An antibody Fv against a cupin domain

The starting design is an antibody Fv, with a heavy chain (HC) and a light chain (LC), that sits mainly on the loops of a cupin type-2 domain-containing protein from Deinococcaceae. All structures and binding effects described here are calculated, with no measurement behind them.

Target: MEKLSVDFSSASSFRALPATVGMLTFTAGTRLPAQGVSVHAQDEVSFILKGELRATSGGESWTLREGDVTLIPAGEEHWADVVSDVTLCYVLLERPTERNAP

Starting design: VH: QVQLVQSGGGVVQPRRSLRLSCAASGFTEPAYLEHWVRQAPGKGLEWVAVILVEEDAIYYADSVKGRFTVSRDNSKNTLYLQMNSLRAEDTSVYYCARRSTDNTSTPQVPKIKETWGQGTLVTVSS VL: QPVLTQPPSASGSPGQRVTISCSGSSSNIRYSSRNWYQQLPGTAPKLLIYSSNQRASGVPDRFSGSKSGTSASLAISGLQSEDEAVYYCAALDRRRRLRVVFGGGTKLTVL

Predicted starting complex, target first:
């Protein structure tokens, strides 16, 4: 059994293909990302375990608090402002790339 | 003075190959997303392929999958489209496009910018 | 295959406001955010709107985007003669991820 702890006394993430599961903390006043927007090839499911953040994704804005669960679809530009200290757990659901080597 | 310089187009017979190049110059921000988009004469836009640059994740339109290959030379900041087994319906102007964050003036909400090449005509005819 | 549907044409007089609709044909793209592109005659497309309602860098405030459920719109206020162009909406296919679909385009005429 692998465990993620809110105090990070163990690893901050683990892989269970096709998923990566991780846990993060952010201090109040942090912007995610620090500049610009985030986009990624995975669907991102997030569970807000503590705190509050204001997230914008796909042009929709939400205040997220403890107990909220979100899905950010792959390819959707998103960013957030951390309103109070946040602890969250995330799941990145991967899909195979269609890369072909020349 | 940012620009995307496209090259490699022309007239070819069916079942032949061409390689398109898209060289980026003058950019200060890294690209996070790049596209190939085509437009047949007198028609609308058709997406061909996308790359998420940081992840090196590539996806193709069904109409070109298995025949076209995207690659990128990071040292030259150049995007390529290798087009094999060309068909008459591949005749189009081919555009490359590059998306990045505009970090130079972001008062509240980040802005993005997307630069397009001028297009390269590929004509497939017997 | 997912389809984005736009009216083939639209028109307005200088100073007026025009809207161009964009609707998705399947659950894969129906709820996806929209990009909007302007293509002036003989030129490459230009990104106007990303994430349904965010203006790209350098795009004037008179261009705005919105999305409600499955329907999206591009609005152009204070219409100018140089706005005469073809306008395309685009969206990602959620099931296939990162697969992009364009609408058929709307030719805007400024009267």
């Amino acid at each position: 059994m692998e465990k993620l702890s809110v105090d990070f006394s163990s690893a901050s993430s683990f892989r269970a293909l096709p998923a990566t599961v991780g846990m993060l903390t952010f201090t109040a006043g942090t912007r995610l990302p620090a500049q610009g927007v985030s986009v990624h090839a995975q669907d991102e499911v997030s569970f807000i375990l503590k705190g509050e953040l204001r997230a914008t994704s796909g042009g929709e804005s939400w205040t997220l608090r403890e107990g909220d669960v979100t899905l950010i679809p792959a390819g959707e530009e998103h960013w957030a402002d951390v309103v109070s200290d946040v602890t969250l757990c995330y799941v990145l659901l991967e899909r195979p790339t269609e890369r072909n080597a020349p | 003075q940012v620009q995307l310089v496209q090259s490699g187009g022309g007239v070819v017979q069916p079942r032949r190959s061409l390689r398109l190049s898209c060289a980026a110059s003058g950019f200060t921000e890294p690209a996070y997303l790049e596209h190939w988009v085509r437009q047949a004469p007198g028609k609308g836009l058709e997406w061909v392929a996308v790359i998420l640059v940081e992840e090196d994740a590539i996806y193709y339109a069904d109409s070109v999958k298995g025949r076209f290959t995207v690659s990128r030379d990071n040292s030259k900041n150049t995007l390529y489209l290798q087009m094999n087994s060309l068909r008459a319906e591949d005749t189009s102007v081919y555009y490359c496009a590059r998306r990045s964050t505009d970090n130079t003036s972001t008062p509240q909400v980040p802005k993005i910018k997307e630069t397009w090449g001028q297009g390269t005509l590929v004509t497939v005819s017997s | 295959q997912p389809v984005l549907t736009q009216p083939p044409s639209a028109s307005g007089s200088p100073g007026q406001r025009v809207t161009i609709s964009c609707s998705g044909s399947s659950s894969n793209i129906r709820y996806s955010s929209r990009n909007w592109y302007q293509q002036l005659p003989g030129t490459a497309p230009k990104l106007l709107i990303y994430s349904s309602n965010q203006r790209a860098s350098g795009v004037p405030d008179r261009f705005s985007g919105s999305k409600s459920g499955t329907s999206a719109s591009l609005a152009i206020s204070g219409l100018q003669s140089e706005d005469e162009a073809v306008y395309y909406c685009a969206a990602l296919d959620r099931r296939r991820r990162l697969r992009v679909v364009f609408g058929g385009g709307t030719k805007l005429t400024v009267l």

Numbering is sequential along each chain; binder residues carry HC or LC, and unlabelled residues belong to the target. HC Y32, L52 and E55 line the stretch from V37 to Q42, while HC residues 58 to 60 run alongside T97 to R99. The third HC loop covers G36, V37 and W79, and HC R99 pairs with E77. The LC reaches G58, G59, P73 and G75. Each mutant is compared with its parent, the best design so far.

HC Y32I/D56N/T101A/V109P is predicted to bind about as tightly as the parent. Isoleucine lacks the hydroxyl that bonded to E77 and only grazes V37 and V39, while neutral HC N56 gives up the salt bridge to R99. HC P109 loosens its contact with W79, and HC A101 shifts from G36 to Q35. New packing by HC R99 and HC I112 may compensate.

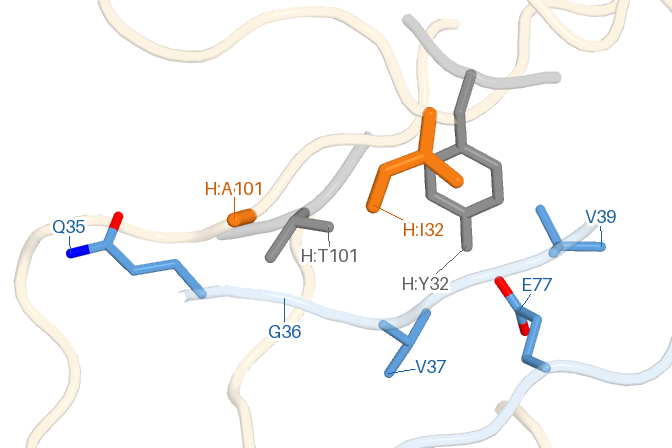
HC Y32I and T101A beside target Q35, G36, V37, V39 and E77, with old side chains gray, new ones orange and target residues blue. Dashes in these pictures mark polar contacts in a single prediction; the text goes by what most predictions agree on, which may be fewer bonds.

LC S52N/R97V/L98M leaves predicted binding essentially unchanged. LC N52 bonds to the G58 backbone, valine replaces a like-charge encounter with R95 by packing, and methionine adds G75 to the contact with A41. Against these gains, HC E55 lets go of H40 and A41.

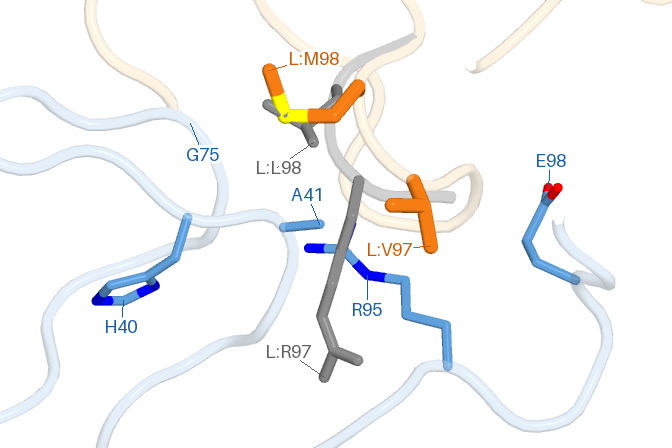
LC R97V and L98M near target A41, G75 and R95, with the old binder laid onto the new pose.

HC Y59M/R99Y with LC R99P is predicted to bind much more weakly. No reliable complex emerges, so only the old contacts can guide interpretation. The substitutions remove an aromatic ring from T97 and E98, along with the arginines that paired with E77 and E98. Any of these losses could matter.

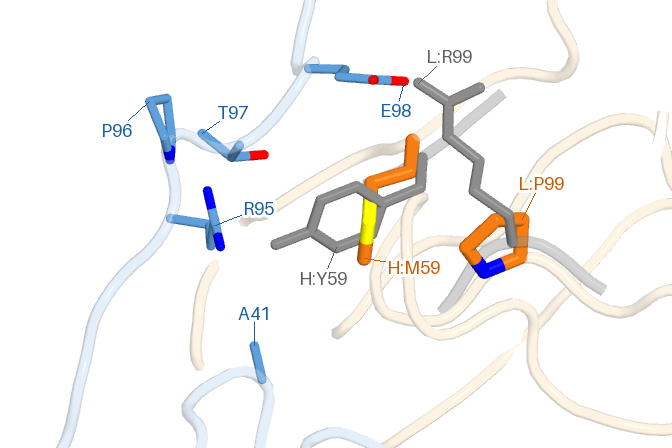
HC Y59M and LC R99P near target R95 to E98, superimposed on the parent's pose.

For HC Y32L/Y59N, the prediction is far weaker binding, with no dependable placement. Leucine cannot keep the hydrogen bond to E77, and asparagine offers T97 and E98 much less surface than tyrosine. This second setback involving HC Y59 suggests that its ring matters, though neither mutant isolates it.

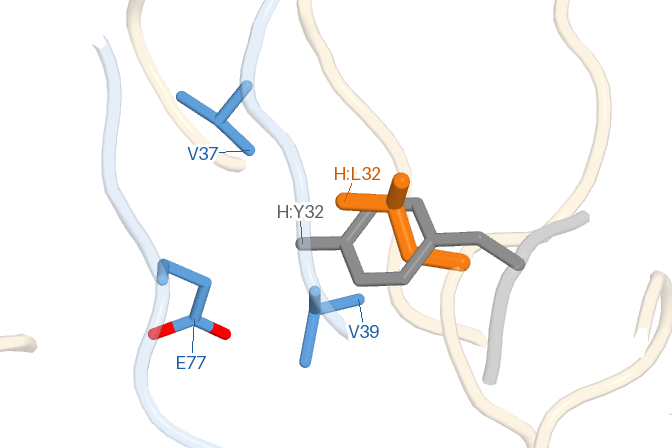
HC Y32L beside target V37, V39 and E77.

HC L52K with LC Y50E/S52V/N53D is also expected to bind much more weakly, and its position on the target is uncertain. Lysine puts a charge where leucine lay against V39, H40 and A41. LC E50 brings an acid near E77, and LC D53 replaces an amide that bonded to the G59 backbone. Charge burial and repulsion are both plausible costs.

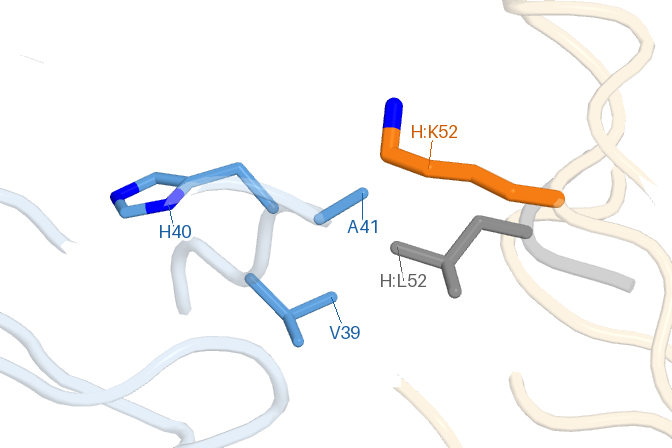
HC L52K beside target V39, H40 and A41, superimposed on the parent's pose.

With HC L52Q/D56T and LC S33T/L92Y, predicted binding stays about level. Glutamine only brushes V39 to A41 and HC T56 leaves R99, while LC T33 and LC Y92 keep the contacts with G58 and G75. HC L33 moves against V39, perhaps compensating. The salt bridge from HC D56 again appears dispensable.

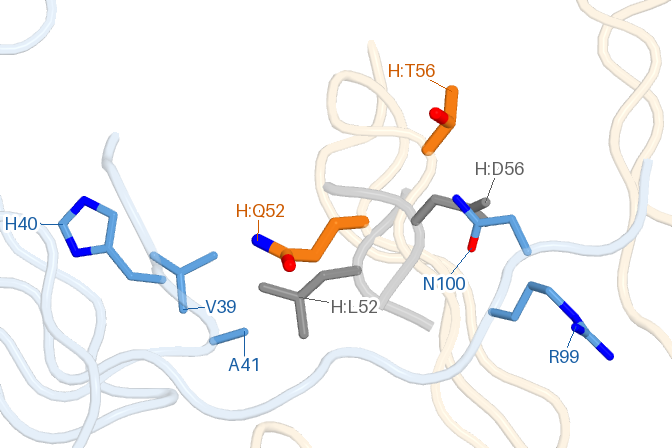
HC L52Q and D56T near target V39, H40, A41 and R99.

HC T106P with LC Y31R/S52N is predicted to bind more tightly and becomes the parent. The amide of LC N52 reaches the G58 backbone, which serine hardly met. LC S33 and LC S51 gain hydrogen bonds to E76 and E77, although LC R99 loses its salt bridge. HC P106 and LC R31 make no lasting contact, so any contribution is probably indirect, such as loop stiffening by proline. LC S52N appeared earlier without a net gain and cannot take sole credit.

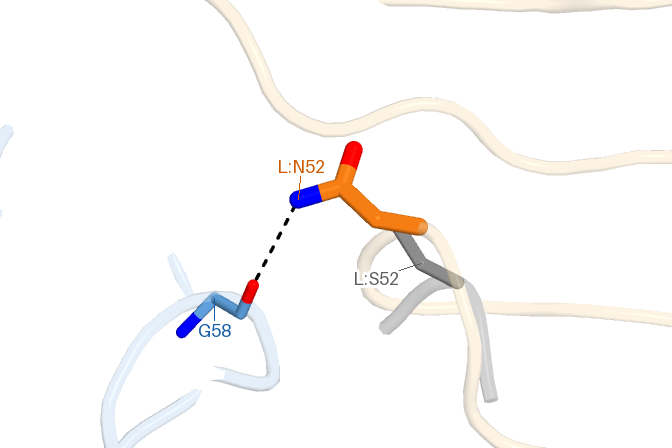
LC S52N beside target G58.

Much weaker binding is predicted for HC I58R/R99T with LC S33R/L98Q, which finds no convincing pose. HC R58 places a positive charge where isoleucine lay against target R99, and HC T99 cannot form the salt bridge to E77. On the LC, a bulky arginine replaces the serine bonded to E76, and a polar amide replaces the leucine against A41, A74 and R95. The causes cannot be separated.

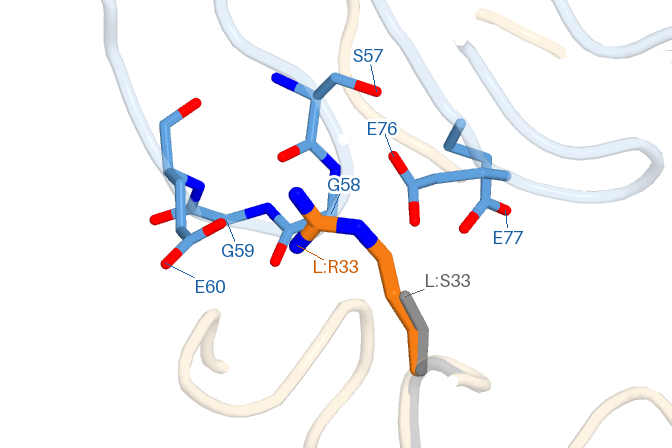
LC S33R near target G58, E60, E76 and E77, superimposed on the parent's pose.

HC P110T with LC L92E/R97K likewise binds far more weakly in the prediction, without a trustworthy structure. The proline ring fitted against G36, V37 and W79, and threonine is more polar and leaves the loop freer. Glutamate brings charge to a nonpolar contact with A74, whereas lysine at least keeps the charge that paired with E98.

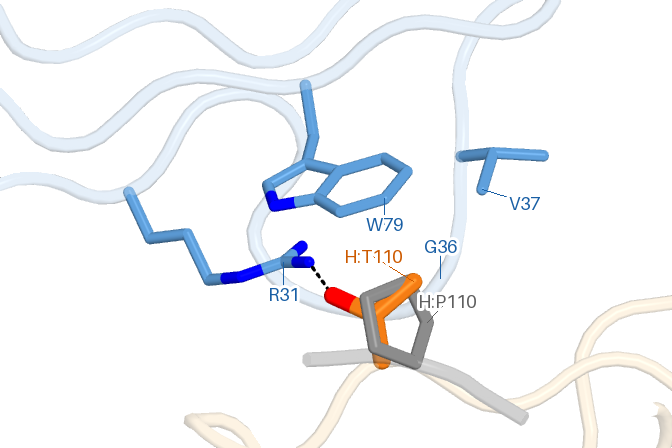
HC P110T beside target G36, V37 and W79.

HC L33Y with LC L98W makes no appreciable difference to predicted binding. Tryptophan keeps A41 and exchanges A74 and R95 for G75, while the new tyrosine merely skims E77. HC Y32 switches its hydrogen bond from E77 to the V37 backbone, and HC Y59 engages R95. LC position 98 seems to have room for a large nonpolar group.

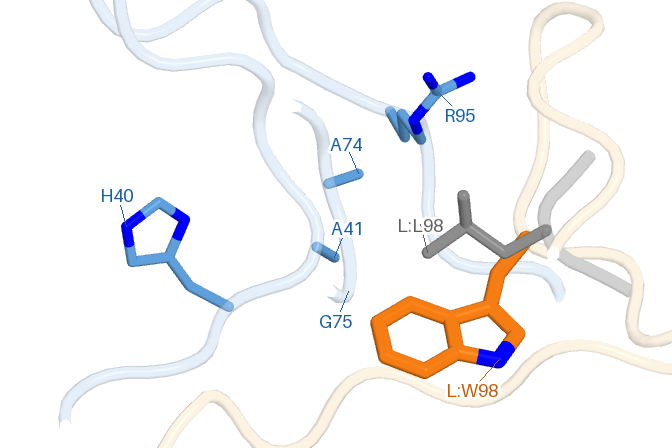
LC L98W among target A41, A74, G75 and R95.

HC L52V with LC R94D is expected to match the parent. The shorter valine meets A41 instead of V39 and H40, and HC L33 takes up V39. Aspartate abandons the contacts with P73 and R95, while LC R97 trades E98 for a salt bridge to D43. Neighbouring side chains appear able to cover these losses.

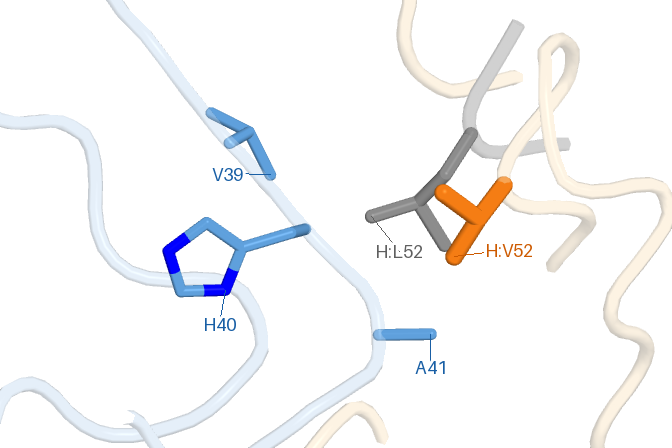
HC L52V beside target V39, H40 and A41.

Predicted binding also holds steady with HC Y32P/I58V/Q108S/V109P. Valine preserves the hydrogen bonds to T97 and E98, as expected for bonds made by the binder's backbone, and still lies against R99. HC P109 settles on W79 and the HC S108 backbone bonds to R31. However, HC P32 retains only V39, and the LC serines release E76 and E77.

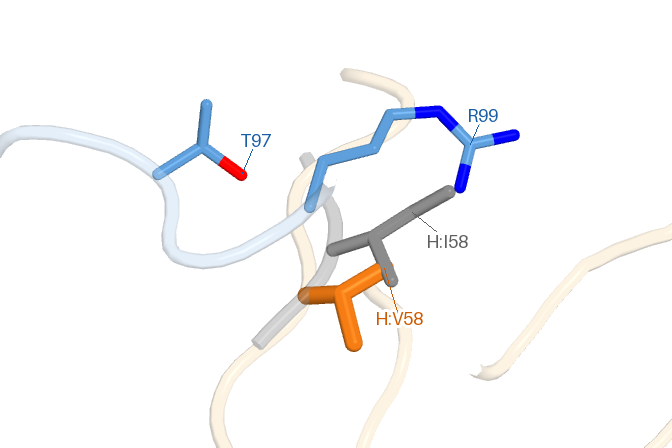
HC I58V beside target T97 and R99.

HC Y32L/E55Q/V109P with LC R30G is predicted to bind more tightly and is carried forward. Leucine keeps V37 and V39 while giving up E77, against which HC R99 now nestles. Glutamine retains the hydrogen bonds to Q42 and the A41 backbone, so these need no negative charge. HC P109 lies more fully against W79 than valine did, and LC position 30 stays out of contact. The gain comes despite lost LC hydrogen bonds and cannot be assigned to one substitution, but it points to HC Y59N as the likelier liability in the earlier pairing with HC Y32L.

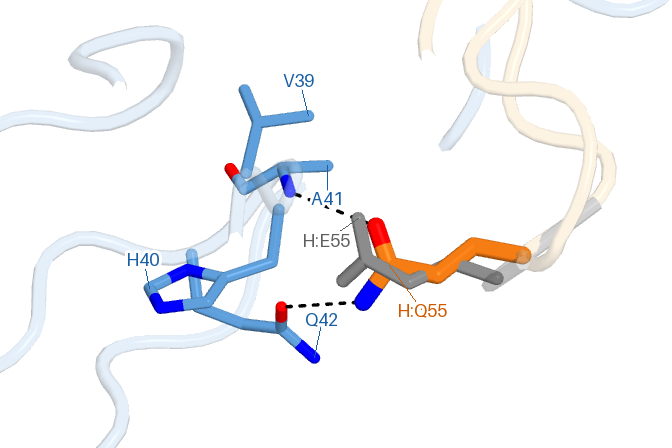
HC E55Q beside target H40, A41 and Q42.

HC P110R with LC R99Q is predicted to bind more weakly. The new arginine keeps W79, pairs with D81 and bonds to the backbones of P33, G36 and A80, but it approaches the like-charged R31. Packing around V37 recedes, and LC Q99 loses the parent's salt bridge to E98. Added polar bonds may not repay the loss of a compact, rigid proline, although the LC substitution could share the cost.

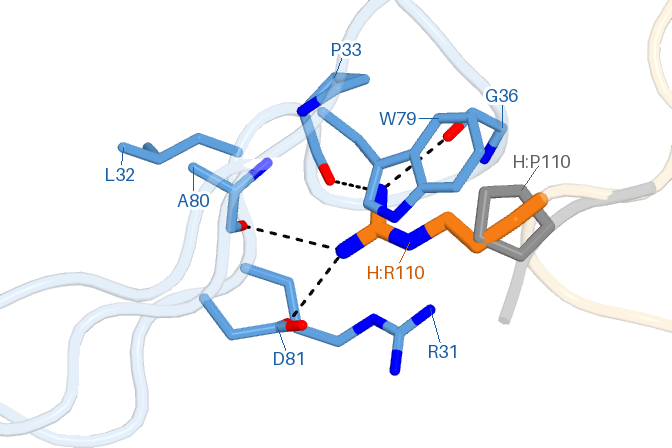
HC P110R among target R31, P33, G36, W79, A80 and D81.

Tighter binding is predicted for HC T101A/D102Y, making it the new parent. Alanine keeps threonine's contacts with G36 and V37, and tyrosine only brushes G36. The clearest gain is next door, where the unchanged HC N103 now bonds to Q35 and the A34 backbone. The pair may let the loop settle closer to the target.

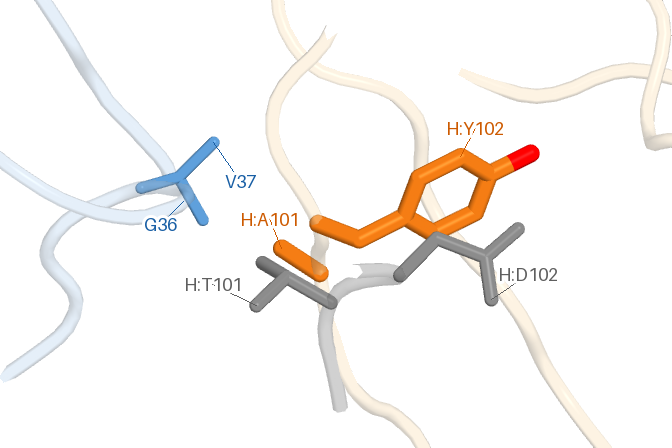
HC T101A and D102Y beside target G36 and V37.

HC L32T/P107S with LC L98R is predicted to bind far more weakly. Threonine holds V39 less closely than leucine, and serine removes a backbone constraint near R31. Arginine exchanges packing against A74 and G75 for a like-charge approach to R95, which HC Y59 also releases. Since position 32 of the HC has tolerated varied residues, repulsion or a looser loop seems the likelier cause.

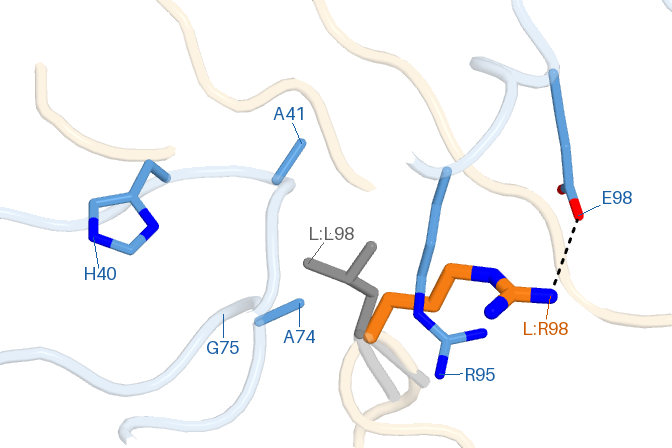
LC L98R near target A74, G75 and R95.

For HC P107H with LC S33R, predicted binding is again much weaker. The arginine looks well matched, forming salt bridges with E60 and E76 and bonding to the G58 backbone. Yet histidine loses proline's light contact with R31 and D81, and HC N103 releases A34 and Q35. The proline may help shape that loop, though the bulk of LC R33 could also disturb the fit.

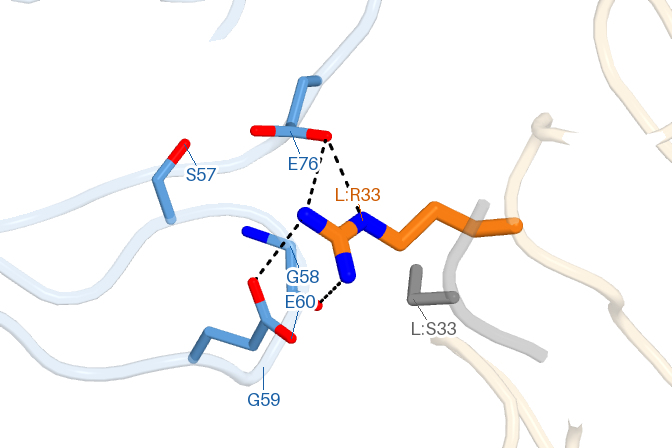
LC S33R among target G58, E60 and E76.

The best design combines HC Y32L/E55Q/T101A/D102Y/T106P/V109P with LC R30G/Y31R/S52N. It is predicted to bind much more tightly than the starting design, with a confidently modelled interface.

Best design: VH: QVQLVQSGGGVVQPRRSLRLSCAASGFTEPALLEHWVRQAPGKGLEWVAVILVEQDAIYYADSVKGRFTVSRDNSKNTLYLQMNSLRAEDTSVYYCARRSAYNTSPPQPPKIKETWGQGTLVTVSS VL: QPVLTQPPSASGSPGQRVTISCSGSSSNIGRSSRNWYQQLPGTAPKLLIYSNNQRASGVPDRFSGSKSGTSASLAISGLQSEDEAVYYCAALDRRRRLRVVFGGGTKLTVL

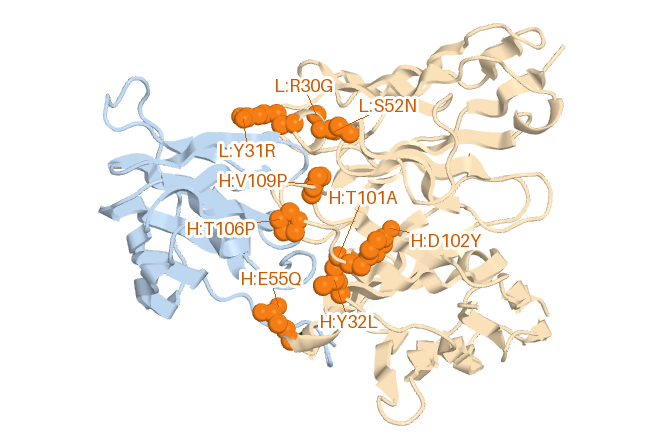
The whole final complex, with the target pale blue, the binder pale orange and side chains that differ from the start as orange spheres.

The predictions favor a nonpolar cover for G36, V37, V39 and W79, supplied by HC L32, L33, A101, P109, P110 and I112, with an uncharged residue at HC position 52. Amides at HC Q55 and HC N103 suit the polar groups of A41, Q42, A34 and Q35. The segment from R95 to R99 takes backbone hydrogen bonds from HC I58 and Y60 and an aromatic ring at HC Y59. Acidic E77, E98, E76 and D43 are met by HC R99, HC K65, LC R94 and LC R97, respectively, while A74 and G75 suit nonpolar residues at LC positions 92 and 98.

The predictions disfavor replacing HC Y59, R99, P107 or P110, enlarging LC S33 to arginine, and putting charge at HC positions 52 and 58 or LC positions 92 and 98, although each was tested only alongside other substitutions. Overall, they favor close packing and a well-shaped third HC loop over extra salt bridges.